Designing a nanobody against the exodeoxyribonuclease 7 small subunit

The target is the small subunit of exodeoxyribonuclease 7, an enzyme that degrades single-stranded DNA, here from Actinomycetes.

Target sequence: MSPSTDTSPSPAEGDPADAATVTPVEGEQPLPSDIAELSYEAARDQLVEVVRRLESGQGGLEDSIALWERGEMLARRCQQWLDGARERLDDAVAARRSADSDAQ

Starting nanobody: QVQLVESGGGLVQPGGSLRLSCAASGRTFDPFSSYYMAWFRQAPGQGLEAVATINTDGSPTYYADSVKGRFTISRDNSKNTLYLQMNSLRAEDTAVYYCAALDLYGSFRTYWGQGTLVTVSS

Predicted complex (target, then binder):
């Protein structure tokens, strides 16, 4: 246990967050524009190709890391779409609930 | 919840060897054999560097040029454990070493361990 941990995450406060899954690397960077503008289907299709290439072991050694990094960005893009769809659904449900209340 | 726990770090003289282990536990890693695995490291004041990667079947796929011929990545899927054998250690290998697991067939999410410190110093 050491003071050295002060500016980093909390000490081994093992509680709530099963923060045991703490990521040692810093937070997320913005997506590059070529990925940030992809539709869900385009991002998903590119991600499938990344998986195929990683499984095959083809390409140079540096290509595997680049594929991993690109796959993470594509997966993040897919998740943005899913989160956005969930928000739109939640908003629609809330609006319906308000309209129902007002009708009384 | 995901748990990856590295061990085997410590202080070692230049030219020495260490073997790092990363034990995966919990429901997320059942089965461990579906995960693409890697070792990364971060030296003080530096960015994160990929060290080595290994396919789901245990075949290594990537080594950083700075470690080729000295480090060997391996895994034992029956023990849910990833390894890094580090030989001919140099001062520039001093870093915190992190285990990483990629959910290749699911969310493509990367799970990280807490890290283990390797110090190479005379």
């Amino acid at each position: 246990m050491s003071p050295s941990t002060d500016t980093s995450p909390s000490p081994a406060e093992g509680d709530p967050a099963d923060a045991a899954t703490v990521t040692p690397v810093e937070g997320e960077q913005p997506l590059p524009s070529d990925i940030a503008e992809l539709s869900y289907e385009a991002a998903r299709d590119q991600l499938v190709e990344v998986v195929r290439r990683l499984e095959s072991g083809q390409g140079g050694l540096e290509d595997s890391i680049a594929l991993w990094e690109r796959g993470e960005m594509l997966a993040r893009r897919c998740q943005q779409w899913l989160d956005g769809a969930r928000e739109r659904l939640d908003d629609a449900v809330a609006a319906r609930r308000s309209a129902d209340s007002d009708a009384q | 919840q995901v748990q990856l726990v590295e061990s085997g770090g410590g202080l070692v003289q230049p030219g020495g060897s260490l073997r790092l282990s990363c034990a995966a536990s919990g429901r997320t890693f059942d089965p461990f054999s579906s995960y693409y695995m890697a070792w990364f490291r971060q030296a003080p004041g530096q960015g994160l560097e990929a060290v080595a990667t290994i396919n789901t079947d245990g075949s290594p796929t990537y080594y950083a040029d700075s470690v080729k011929g000295r480090f060997t990545i391996s895994r034992d899927n029956s023990k849910n454990t990833l390894y890094l054998q580090m030989n001919s250690l140099r001062a520039e290998d001093t870093a915190v070493y992190y285990c990483a697991a990629l959910d290749l067939y699911g969310s493509f999410r990367t799970y990280w361990g807490q890290g283990t410190l390797v110090t190479v110093s005379s």

The site spans two helical stretches of the target, one carrying Leu47, Val51, Leu54 and Glu55, the other Leu61, Ile65, Trp68 and Glu72. Between them runs a glycine-rich loop, Gly57 to Gly60. Residues are numbered sequentially along each chain, without an antibody scheme.

All structures and changes in binding described here come from computation, not experiment. Each design mutates the template, meaning the best nanobody so far, and is compared with it.

Design 1. Thr61→Ile and Tyr62→Arg in CDR2, together with Tyr105→Met in CDR3, greatly improve the modelled interface. Tyr62 lay against target Leu61. In a shifted pose, arginine keeps that contact, reaches target Gly57, Gly60 and Ser64, and hydrogen-bonds to the backbone of Gln58 and Gly59. A glycine-rich loop leaves its carbonyls accessible, which plausibly suits a long side chain with several hydrogen-bond donors. The other mutations give up contacts: position 61 with target Gly57, and position 105 with target Val51 and Glu55. This design alone cannot divide the credit, and all three mutations enter the template.

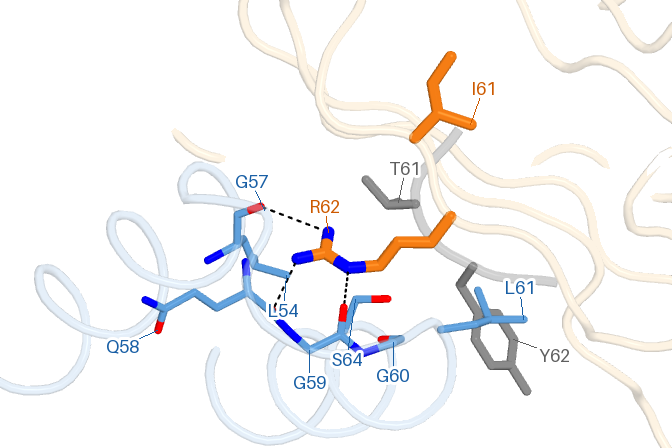
Tyr62→Arg and Thr61→Ile beside target Gly57 to Leu61, with old side chains in gray, new ones in orange and target residues in blue. Throughout, dashed lines are the polar contacts of just the one model drawn; the text counts only contacts that most of the models share.

Design 2. With Arg62→Tyr alone, the modelled interface deteriorates sharply. The nanobody can no longer be placed reliably, so there are no new contacts to inspect. The reversal shows that the template depends on Arg62, probably for its fit along the target loop, and that Ile61 and Met105 are not enough by themselves. Arginine stays.

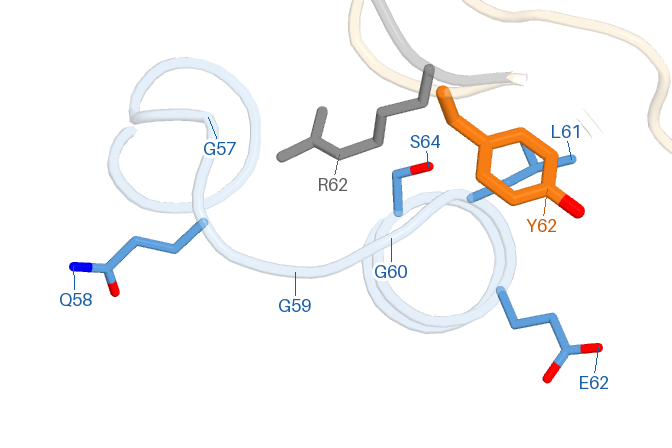
Arg62→Tyr laid onto the template's pose, with target Gly57 to Glu62 and Ser64.

Design 3. Met105→Ser in CDR3 leaves the modelled interface about the same. Neither side chain makes lasting contact with the target, which may be why the change in size and polarity matters little. The pose moves and binder Arg62 loses its bond to target Gln58, at no evident cost. The template keeps methionine.

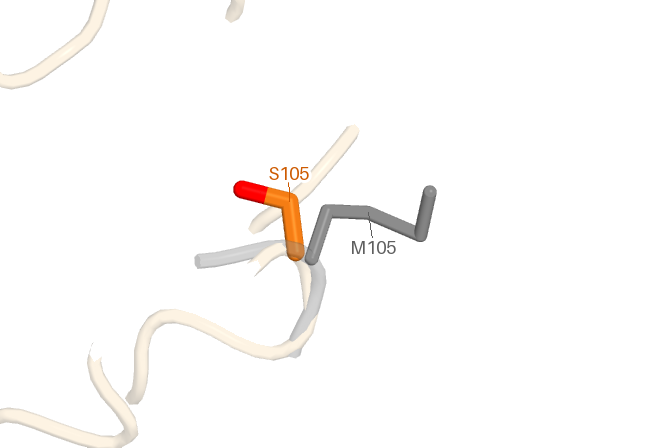
Met105→Ser, with the old binder laid onto the new pose and no target residue near enough to draw.

Design 4. Combining Tyr36→Leu in CDR1, Arg62→Tyr in CDR2 and Thr110→Ile in CDR3 makes the modelled interface deteriorate severely. In the template, Tyr36 rests on target Leu54 and Trp68, while Thr110 hydrogen-bonds to target Trp68 and Glu72, as an isoleucine side chain cannot. No dependable pose emerges. Losing Arg62 was already enough for such a result, so the cost of the other two mutations is unknown. None is kept.

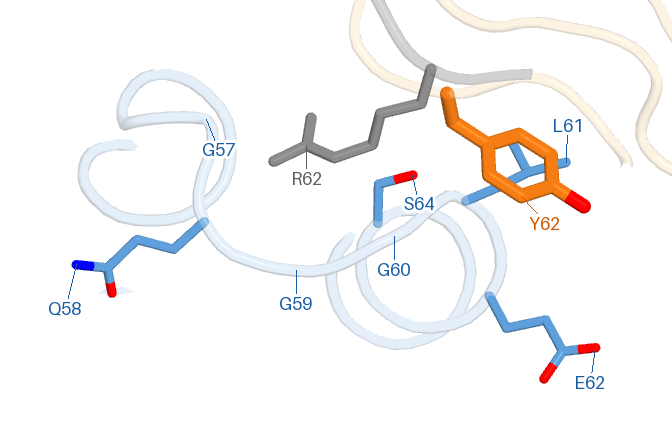
Arg62→Tyr from this design, overlaid on the template's pose near target Gly57 to Glu62.

Design 5. After Ala38→Gly in CDR1, the modelled interface holds level. Alanine's methyl group sat against target Trp68, which glycine only grazes. As the pose adjusts, binder Phe40 and Thr53 meet that tryptophan, perhaps making up for the missing methyl. Ala38 remains in the template.

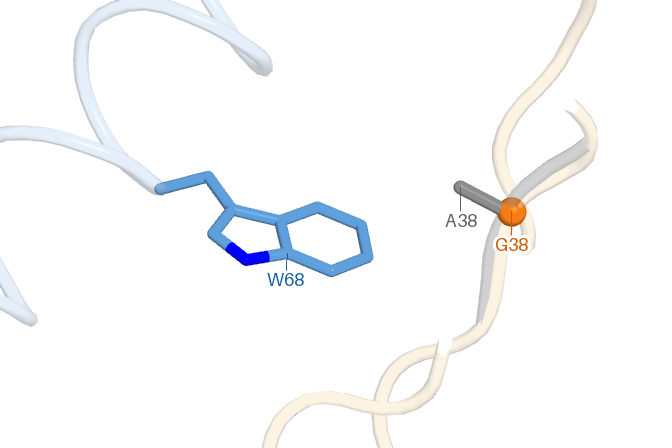
Ala38→Gly next to target Trp68, with the old binder laid onto the new pose.

Design 6. The mutations Ala38→Asp in CDR1 and Leu102→Tyr and Thr110→Ser in CDR3 bring a large deterioration in the modelled interface. All three original residues touch target Trp68. Burying a carboxylate beside its ring, or crowding it with tyrosine, could be costly, but without a trustworthy pose these remain guesses. The template is unchanged.

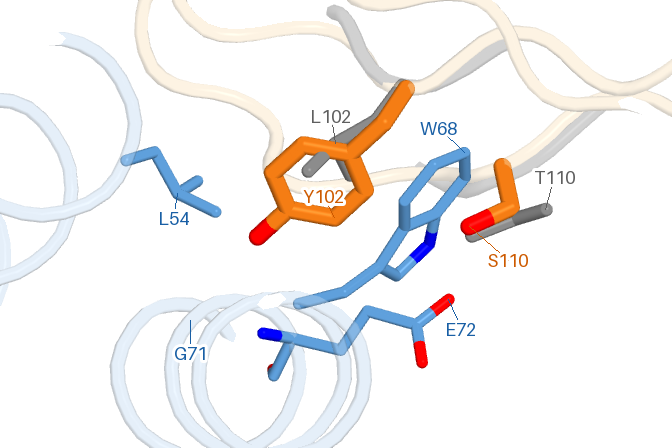
Thr110→Ser and Leu102→Tyr laid onto the template's pose, with target Leu54, Trp68, Gly71 and Glu72.

Design 7. When Met37→Ile and Ala38→Asn in CDR1 accompany Pro60→Tyr in CDR2, the modelled interface deteriorates greatly. Position 37 still only brushes target Trp68, and Asn38 lies against it as alanine did. Tyr60 trades proline's contact with target Glu55 for hydrogen bonds to the backbone of Gly59 and Gly60, while binder Arg62 loses its hold on target Gly57 and Gln58. Tyrosine may compete with arginine for the loop, or a polar amide may suit the tryptophan poorly. Despite its new hydrogen bonds, the design is dropped.

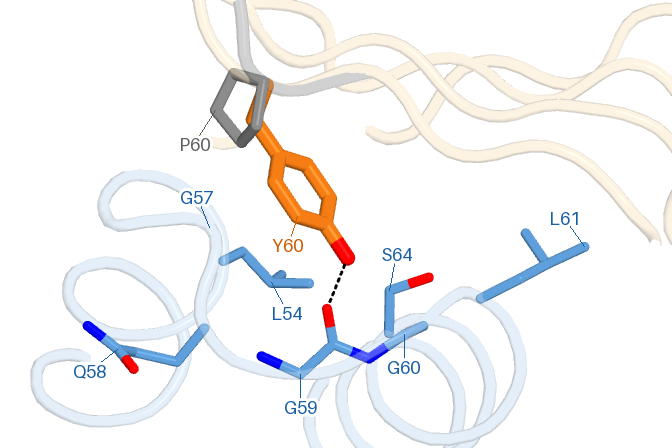
Pro60→Tyr near target Leu54 and Gly57 to Leu61, with the old binder laid onto the new pose.

Design 8. Tyr36→Ile in CDR1 causes the modelled interface to deteriorate. Isoleucine still touches target Leu54 and Trp68, but the pose shifts: binder Asn55 and Pro60 stop resting on target Glu55, and binder Leu104 leaves target Val51. New backbone hydrogen bonds elsewhere apparently do not compensate. The flat ring may set the spacing to the helices better than a short, branched chain, and Tyr36 is retained.

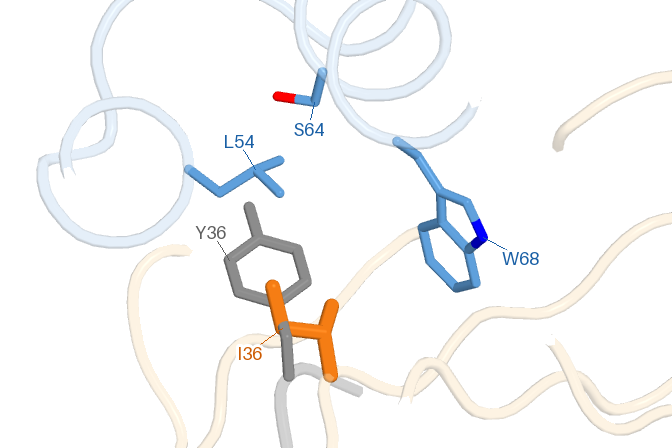
Tyr36→Ile with target Leu54, Ser64 and Trp68.

Design 9. With Pro60→Ala in CDR2, the modelled interface improves. Proline pressed on target Glu55 and Gly57, whereas alanine hardly reaches them, so the benefit appears indirect. Binder Asn55 now hydrogen-bonds to the backbone of target Glu55, and binder Thr56 bonds to that glutamate through both side chain and backbone, although Arg62 gives up its bond to target Gln58. Removing the rigid ring may let CDR2 settle more favorably. This design becomes the template.

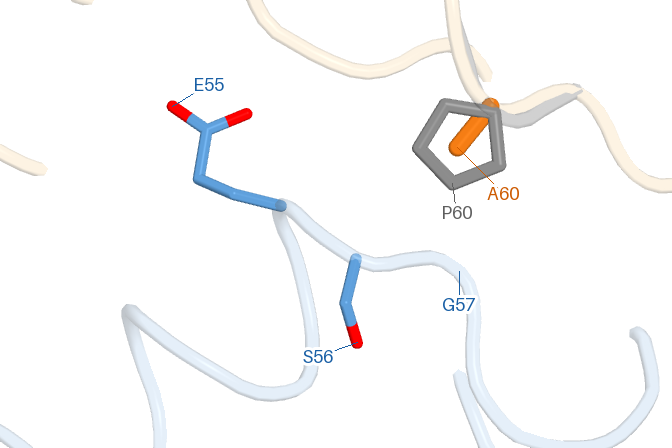
Pro60→Ala beside target Glu55, Ser56 and Gly57, with the old binder laid onto the new pose.

Design 10. Ala60→Leu makes no appreciable difference to the modelled interface. The longer side chain leans on target Ser56, which alanine only skimmed, while binder Arg62 loses its packing against target Gly57. The two effects may cancel, and alanine stays.

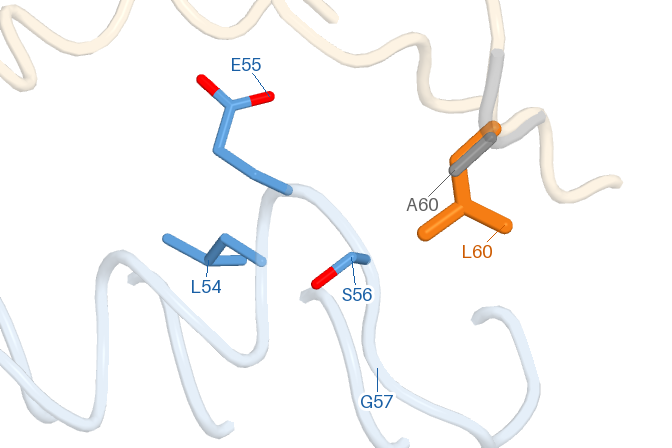
Ala60→Leu with target Leu54 to Gly57.

Design 11. Following Thr110→Ser in CDR3, the modelled interface is essentially unchanged. Serine preserves the hydrogen bonds to target Trp68 and Glu72 but lacks threonine's packing against the tryptophan. The extra methyl group therefore seems dispensable, though the template keeps it.

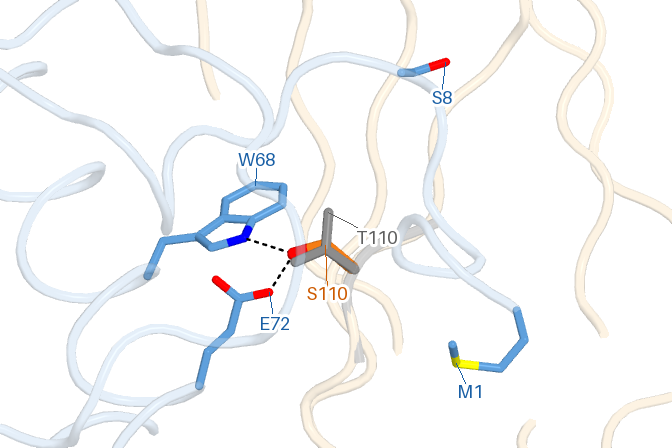
Thr110→Ser with target Trp68, Glu72, Met1 and Ser8.

Design 12. Asn55→Gln in CDR2 joins Arg109→Gln and Thr110→Ile in CDR3, and the modelled interface deteriorates steeply. Asn55 had bonded to the backbone of target Glu55, Thr110 had bonded to target Trp68 and Glu72, and Arg109 had no stable contact. Lengthening one polar side chain and making another nonpolar could disturb both helices' contacts at once, but the pose is too uncertain to tell. The mutations are discarded.

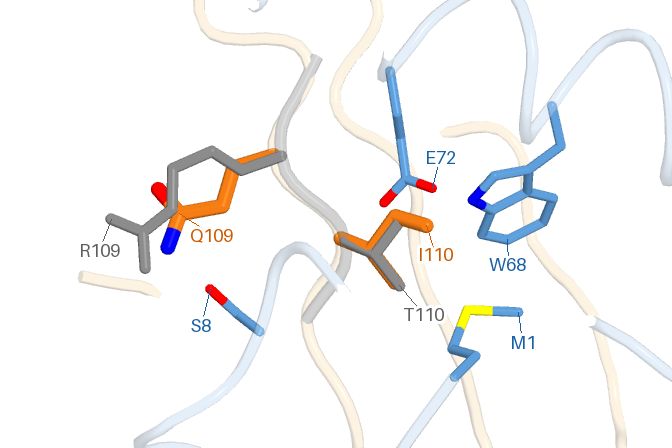
Thr110→Ile and Arg109→Gln laid onto the template's pose, with target Trp68, Glu72, Met1 and Ser8.

Design 13. With Ala38→Leu, Arg62→Leu and Thr110→Lys, one in each CDR, the modelled interface deteriorates. Leu62 still touches target Gly60 and Leu61, but its side chain cannot hydrogen-bond to the loop. Leu38 lies on target Trp68, which binder Tyr36 no longer reaches, and Lys110 forms a salt bridge with target Glu72. The losses probably outweigh the new charge pair, and the template stands.

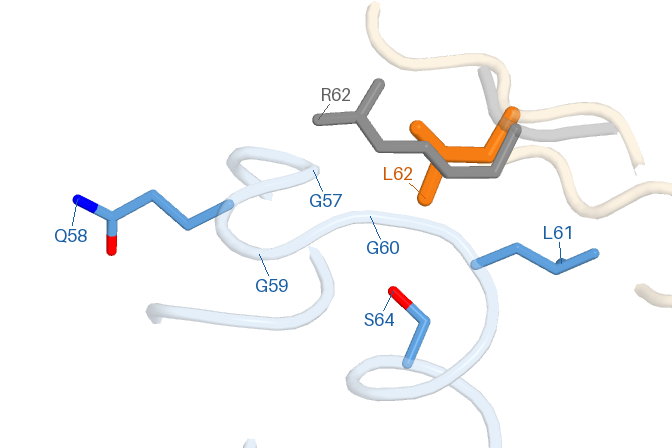
Arg62→Leu with target Gly57 to Leu61 and Ser64.

Design 14. Ala60→Gln and Arg62→Tyr in CDR2, plus Leu102→Lys in CDR3, lead the modelled interface to deteriorate. Gln60 gains a bond to the backbone of target Ser56, and Lys102 stays on target Trp68 while pairing with Glu72. However, Tyr62 covers the loop without arginine's hydrogen bonds, and binder Thr110 loses its bond to the tryptophan. Design 2 makes the missing arginine a likely cause, though it is not isolated here. Nothing is carried forward.

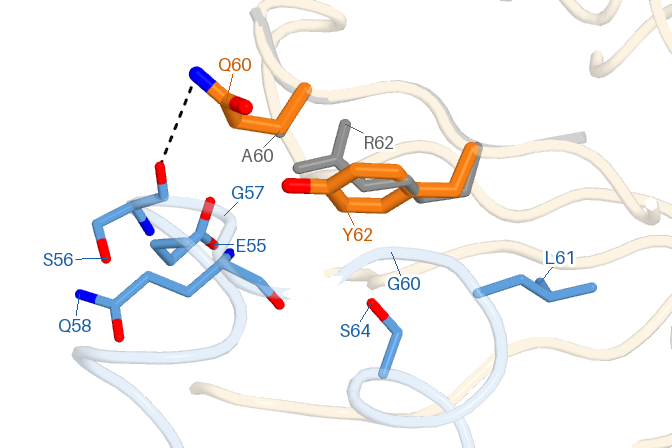
Arg62→Tyr and Ala60→Gln with target Glu55 to Gln58, Gly60 and Leu61.

Design 15. Thr110→Arg in CDR3 leaves the modelled interface much as it was. Arginine still rests on target Trp68 and replaces threonine's hydrogen bonds with a salt bridge to Glu72. In the adjusted pose, binder Leu102 meets target Glu72 while Leu104 parts from target Val51. The exchange looks roughly even, and threonine remains.

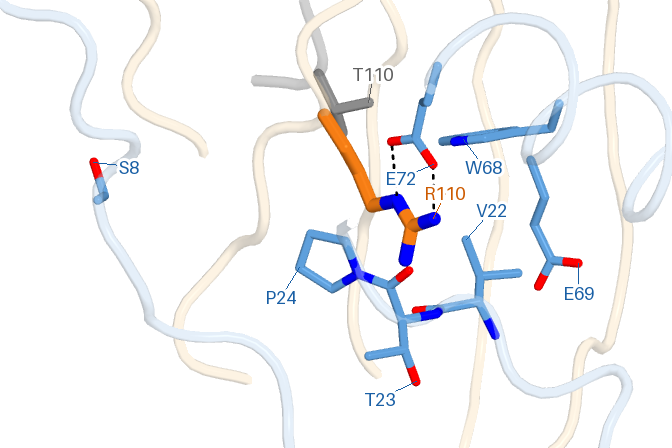
Thr110→Arg with target Trp68, Glu69, Glu72 and Val22 to Pro24.

Design 16. Under Asn55→Gly and Arg62→Tyr in CDR2 and Leu104→His in CDR3, the modelled interface deteriorates heavily. Gly55 lacks asparagine's contacts with target Glu55, His104 keeps target Val51 but leaves Glu55, and binder Thr56 also lets go of that glutamate. Tyr62 does hydrogen-bond to the backbone of target Gly57 and Gln58 here, so bonding to the loop is not sufficient. Losing both the arginine and the contacts around the glutamate may explain the result. The template is kept.

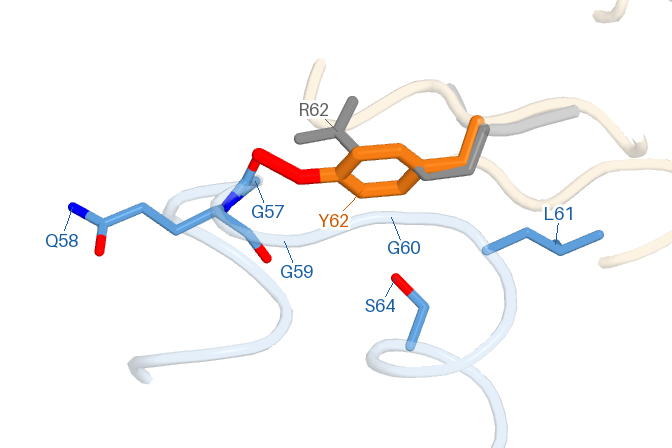
Arg62→Tyr with target Gly57 to Leu61 and Ser64.

The best overall is design 9, which differs from the start by Pro60→Ala, Thr61→Ile, Tyr62→Arg and Tyr105→Met. Its modelled interface is much better than the starting one and is predicted with confidence.

Final nanobody: QVQLVESGGGLVQPGGSLRLSCAASGRTFDPFSSYYMAWFRQAPGQGLEAVATINTDGSAIRYADSVKGRFTISRDNSKNTLYLQMNSLRAEDTAVYYCAALDLMGSFRTYWGQGTLVTVSS

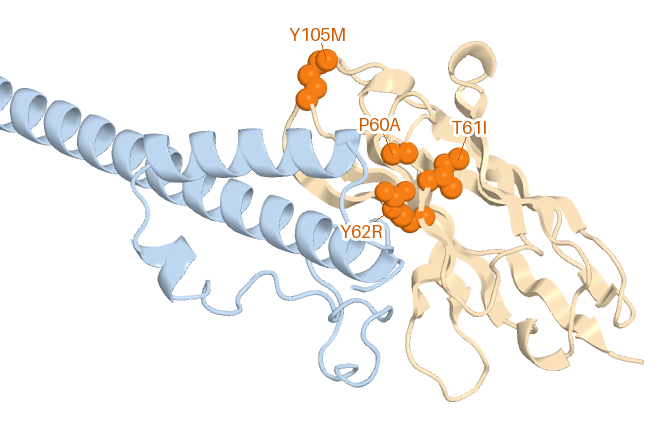
The whole final complex, with the target in pale blue, the binder in pale orange and side chains that differ from the start as orange spheres.

The predictions favor a binder that holds the target's loop and both helices. The clearest preference is arginine at binder position 62, lying along the loop and bonding to the backbone of target Gly57 and Gly59. Every design replacing it with tyrosine or leucine fares worse. At binder position 60, alanine is favored over proline and leucine does about as well, while the short polar side chains of Asn55 and Thr56 engage target Glu55.

On the helices, the favored binder is largely hydrophobic. Its Tyr36, preferred to isoleucine, spans target Leu54 and Trp68, and its Ala38, Ala100 and Leu102 surround the tryptophan, with glycine tolerated at 38. Its Leu104 and Phe108 cover the patch around target Val51. Binder position 110 accepts threonine, serine or arginine as a polar partner for target Glu72, and position 105 needs no steady contact. Less certainly, since the evidence comes from combined mutations, the predictions argue against larger or charged residues at 38, isoleucine at 110, and stripping away the contacts with target Glu55.